# Edits to a helical minibinder against Arabidopsis early nodulin-like protein 7

The target was the phytocyanin domain of early nodulin-like protein 7 from Arabidopsis thaliana.

Target sequence: RDFKVGDEFGWRVPLQNDSAVYSHWASSNRFHIGDSLSFVYDKDSVMEVDKWGFYHCNGSDPITAFDNGNSTFDLDRPGLFYFISGSNQHCTSGQRLIVEVMH

Starting 75-residue minibinder: SEEEEELYEEIEELAQEVEEVIQSVELDDDAMDKAAEIELKLIRLFGEEDVEEARRLLAELEAEAAEFYEQIKSQ

Predicted complex (target, then binder):
């Protein structure tokens, strides 16, 4: 299945009154190997990073990165996947996502 | 419902508190692993439909977060 990250809200800096929007979005979905995530955004980016990049909002060495406005990532293994905006300020403002892919 | 809205706000407050702590200090590997565990539990907590169970889990997670904050102070 393909999941649109954030649904209609899309991929952007969370609203001040909804800073956990991506954690809440992830809670409503269950991810399996073979699923995909689509990020839809304007004038922004999305990066798959490792644990270190996620917790430091550092996009200098991403696993995969896009800035094309509509980006799809395949969930091809079980375990944790980490995503950030390539903007450090956006990432530190809550524009980041952890998903757990089930076996 | 009003109970569900209040619970969501409390979970969001904990999530914001954890976020601020994570961003305030450079985490070592053990702390990053613990942060990931807490964030995954927050995600599962947002999805808990039973308000009484969610409040119990929230209280447990608040205690885990407090322990995490102490771990960070000592790293």

The site spanned the target's loop and helix from N17 to S27, another helix around Y55, and strand residues including L80, Y82, R96 and I98. The binder faced it with helices 1 and 2 and their connecting loop. All structures and effects on binding described here were computed, not measured in a laboratory. Each round edited the running best, initially the starting design.

1. F46->Q ranked worse and was discarded. On binder helix 2, F46 had rested against target A20, S23 and H24, whereas glutamine touched S27 instead. The aromatic ring probably covered this patch better than a flexible, polar amide could.

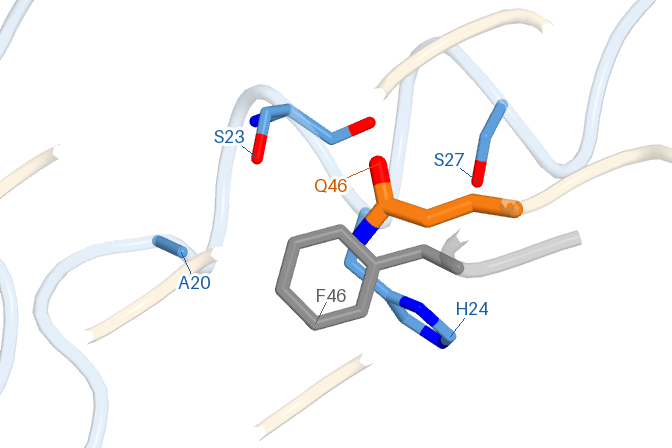
Binder edit F46->Q, with the old side chain in gray, the new one in orange, and target A20, S23, H24 and S27 in blue. In every panel, a dashed line is a polar contact in that particular model; only those that persist from model to model count as bonds in the text.

2. M32->W + A36->I was computed to be highly unfavorable and was dropped. Both helix 2 residues had contacted target Y55, and M32 had also reached target K51, W52 and H56. The edited binder could not be placed reliably. Crowding around Y55 was a plausible cause, but neither edit could be singled out.

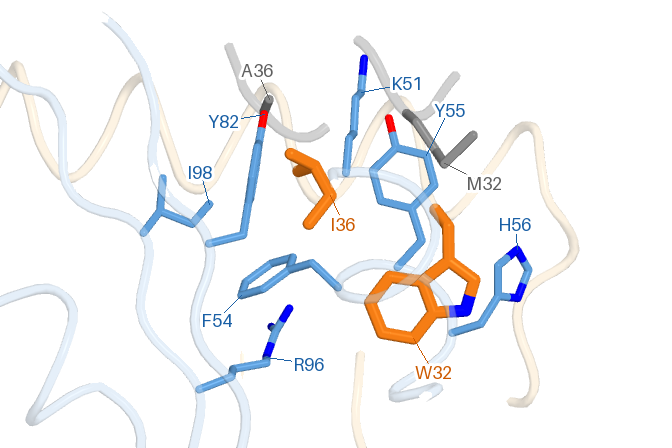
Binder edits M32->W + A36->I, with target K51, Y55, H56 and Y82.

3. Q23->T left the ranking essentially unchanged and was not kept. Both side chains at this helix 1 position lay against target T92, suggesting that a shorter polar residue served equally well. Binder E39 lost its salt bridge to target R96 at no evident cost.

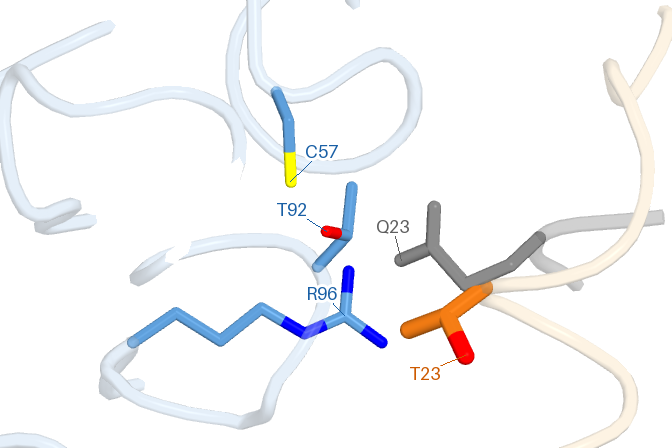
Binder edit Q23->T, with target C57, T92 and R96.

4. A36->D was predicted to boost binding greatly and gave the new running best. Alanine had touched only target Y55. Aspartate kept the backbone hydrogen bond to that residue, added side-chain hydrogen bonds to target Y55 and Y82, and fitted against L80 and Y82. Tyrosine hydroxyls are good donors for a carboxylate, which probably explained the gain. Nearby, binder A35 gained a backbone hydrogen bond to Y55, while binder E39 lost its hydrogen bond to it.

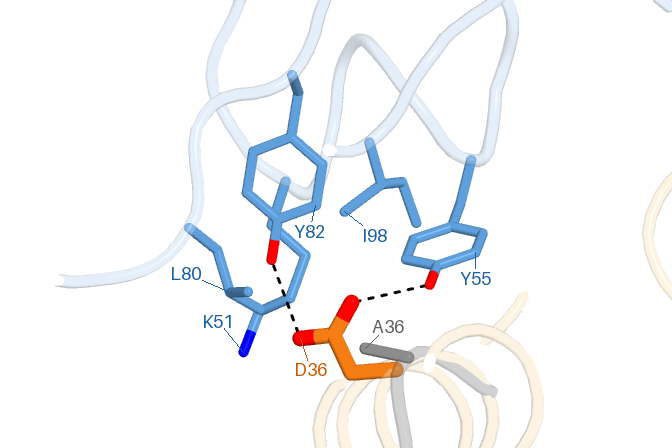
Binder edit A36->D, with target Y55, L80 and Y82.

5. D36->T ranked far worse, so aspartate stayed. Threonine still hydrogen-bonded to target Y55 but lost the bond to Y82 and the close fit against Y55, L80 and Y82. A hydroxyl on a branched side chain apparently could not link the tyrosines as the carboxylate had.

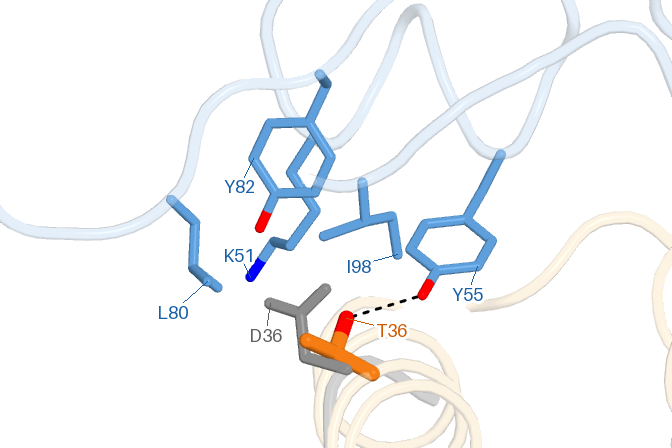
Binder edit D36->T, with target Y55, L80 and Y82.

6. Q16->S + E39->A was computed to be roughly neutral and was not carried forward. Position 16, on binder helix 1, only grazed target S19 before and after. On helix 2, alanine gave up most of the contact that E39 had made with target Y55 and I98. That contact seemed dispensable, although gains elsewhere, such as binder L40 meeting target E100, may have compensated.

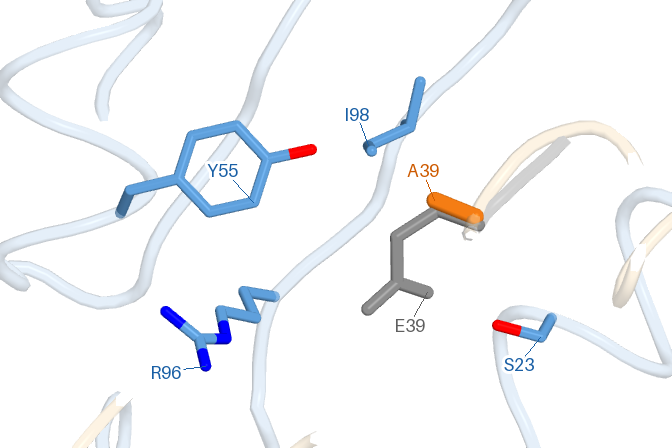
Binder edit E39->A, with target Y55, R96 and I98.

7. E19->Q + F46->Y was predicted to diminish binding and was set aside. On binder helix 1, position 19 exchanged a salt bridge with target R96 for hydrogen bonds to target S19 and the T92 backbone. Binder Y46 kept target S23 and H24 but touched S27 in place of A20. The lost charge pair, the altered ring contacts or both could have been responsible.

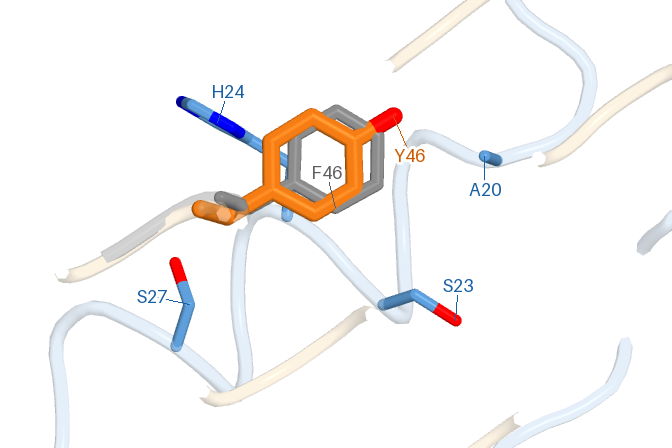
Binder edit F46->Y, with target A20, S23, H24 and S27.

8. Q23->Y + M32->A ranked slightly better, and both edits entered the running best. Where glutamine had touched target T92, tyrosine lay against target Y55, C57 and R96 and hydrogen-bonded to R96 and the F54 backbone. Binder A32 retained target K51 but lost W52 and Y55, and binder D36 gained a salt bridge to K51. The new ring and hydroxyl may have outweighed the lost methionine contacts, though the edits were not tested separately.

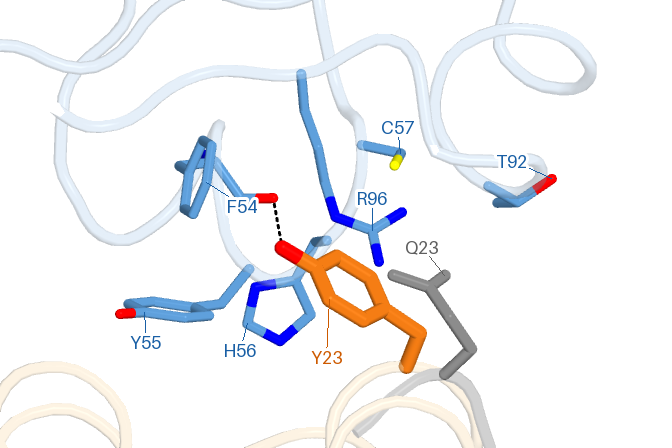
Binder edit Q23->Y, with target F54, Y55, C57, T92 and R96.

9. L27->N + A35->V was predicted to destabilize the complex severely and was rejected. Binder L27, in the loop, and A35, on helix 2, had both nestled against target Y55, with backbone hydrogen bonds to target H56 and Y55, respectively. The prediction gave no dependable arrangement for the variant. Either the loss of a nonpolar leucine or the added bulk of valine might have disturbed the fit around Y55.

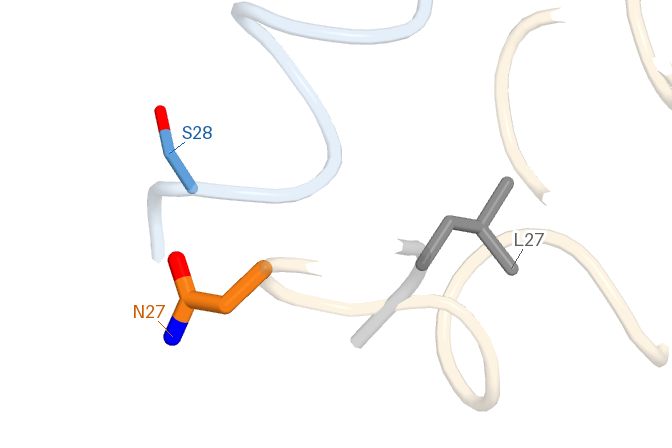
Binder edit L27->N, with the old binder superimposed on the new pose and target S28 drawn.

10. E12->Q + Q16->N + E20->N was computed to be slightly favorable, and all three helix 1 edits were carried forward. Binder E12 had sat near the like charge of target D18. Glutamine instead contacted target D18 and A20 and hydrogen-bonded to the backbone of N17, S19 and A20. Binder position 16 kept a hydrogen bond to target S19, and position 20 had no consistent partner either way. Relief of charge repulsion was a possible explanation, which this round alone could not establish.

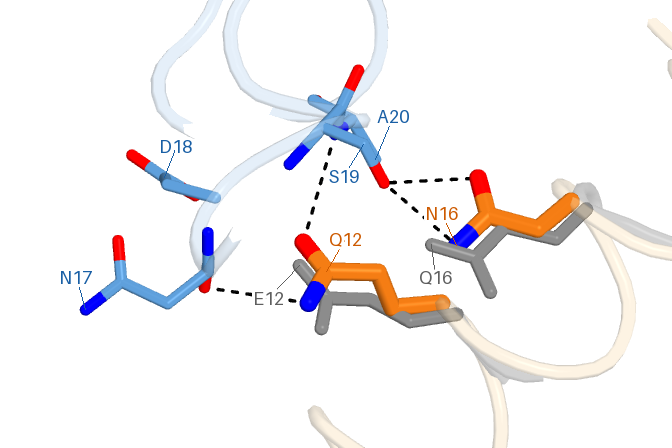
Binder edits E12->Q + Q16->N, with target N17, D18, S19 and A20.

11. I43->Y ranked far worse and was abandoned. On binder helix 2, isoleucine had fitted against the small target residues S23, A26 and S27. With tyrosine, the binder's placement became uncertain, suggesting that the helices lay too close there to admit a long aromatic side chain.

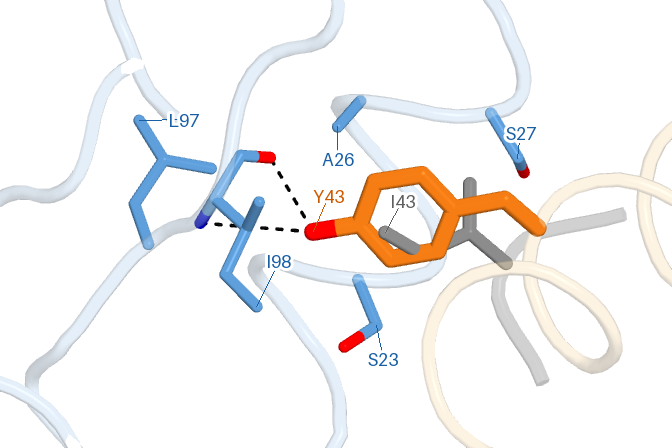
Binder edit I43->Y, with target S23, A26 and S27.

12. Q12->E was predicted to diminish binding sharply, and glutamine was retained. The reversal removed the hydrogen bonds to the target loop's backbone and returned a negative charge beside target D18. Binder Y8 also lost its contacts with target D18 and H24. This single edit showed that Q12 mattered in the running best, probably because an amide can donate hydrogen bonds and is not repelled by aspartate.

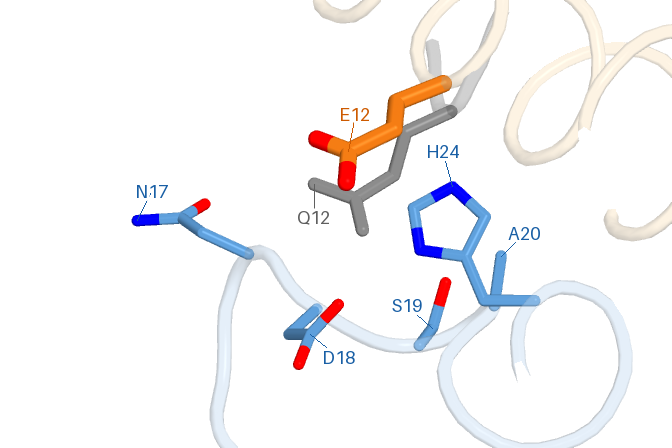
Binder edit Q12->E, with target N17, D18, S19, A20 and H24.

13. D36->T + E39->S was computed to be strongly unfavorable and was not adopted. Both new residues hydrogen-bonded to target Y55, but binder position 36 lost target Y82 and K51, and position 39 lost target I98. Threonine alone had been very costly in round 5, so it was the likelier cause, and serine did not rescue it.

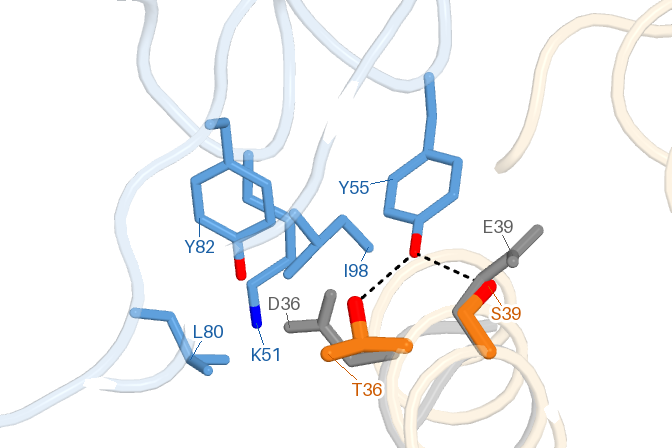
Binder edits D36->T + E39->S, with target K51, Y55, Y82 and I98.

14. Y23->R ranked far worse, leaving tyrosine in place. Arginine lay along target T92, S93, G94 and R96 and hydrogen-bonded to the T92 backbone. It gave up target Y55 and C57, along with the hydrogen bonds to F54 and R96. The new contacts apparently could not replace those of the tyrosine, and a positive charge beside R96 may have added to the cost.

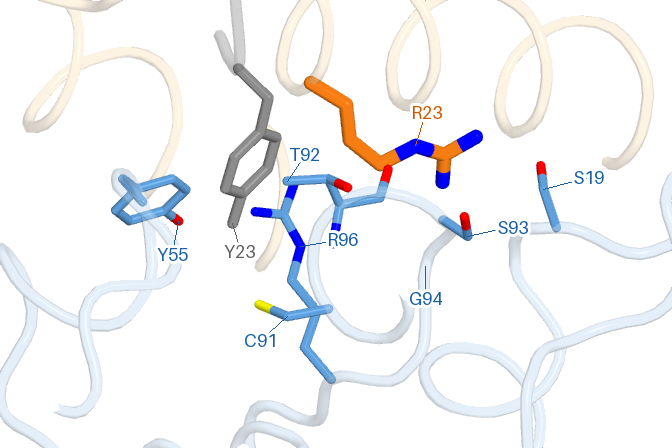
Binder edit Y23->R, with target Y55, T92, S93, G94 and R96.

15. Q12->H + D29->I + A35->I was predicted to destabilize the complex greatly and was discarded. Histidine still hydrogen-bonded to target S19 but no longer to the N17 and A20 backbone. On binder helix 2, position 29 still only brushed target W52, and position 35 still met target Y55. Binder Y23, however, lost its links to target F54 and Y55, and binder E19 lost its salt bridge to target R96. A poorer match to the loop or displacement by the bulkier I35 could have contributed, but the effects could not be separated.

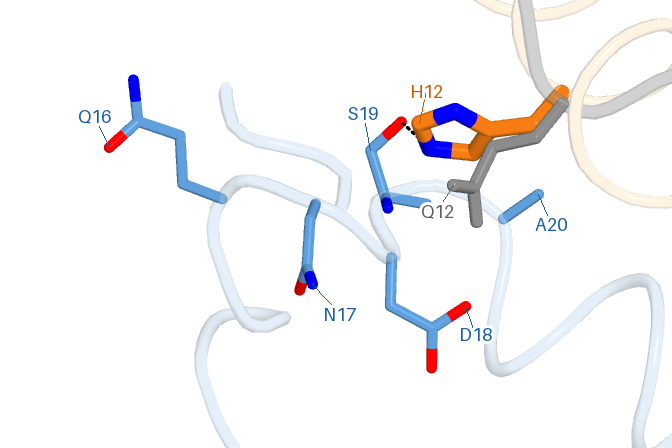
Binder edit Q12->H, with target N17, D18, S19 and A20.

The overall best design came from round 10 and carried E12->Q + Q16->N + E20->N + Q23->Y + M32->A + A36->D. It ranked far better than the start, and its interface was predicted with confidence.

Final sequence: SEEEEELYEEIQELANEVENVIYSVELDDDAADKADEIELKLIRLFGEEDVEEARRLLAELEAEAAEFYEQIKSQ

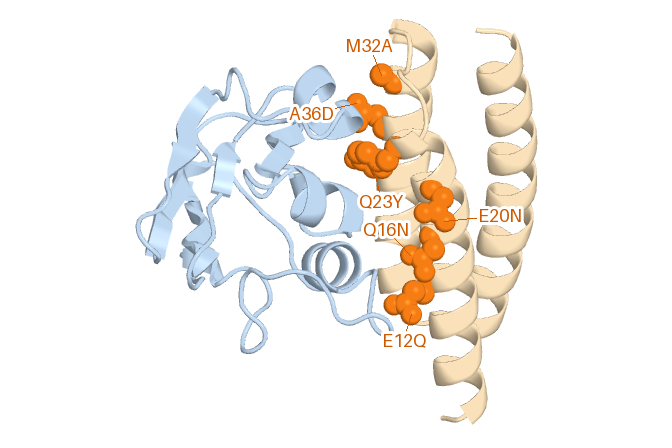
The final complex, with the target in pale blue, the binder in pale orange, and side chains that differ from the start as orange spheres.

The predictions favored a binder that surrounded target Y55 and engaged the loop around target D18. The best-supported choices were aspartate at binder position 36, linking target Y55 and Y82; tyrosine at binder position 23, lying against target Y55 and R96; and neutral glutamine at binder position 12, bonding to the loop backbone. On helix 2, aliphatic I43 and aromatic F46 suited the target helix around S23. Combined edits gave less direct support for keeping the binder's nonpolar L27, its small A35 and its acidic E19 opposite target R96, while binder positions 16 and 39 appeared tolerant.

The predictions disfavored a negative charge at binder position 12, arginine at 23, threonine at 36, a bulky ring at 43 and a polar amide at 46. Enlarging binder position 32 or 35, or placing isoleucine at 36, also accompanied large predicted losses, though only in combination with other edits.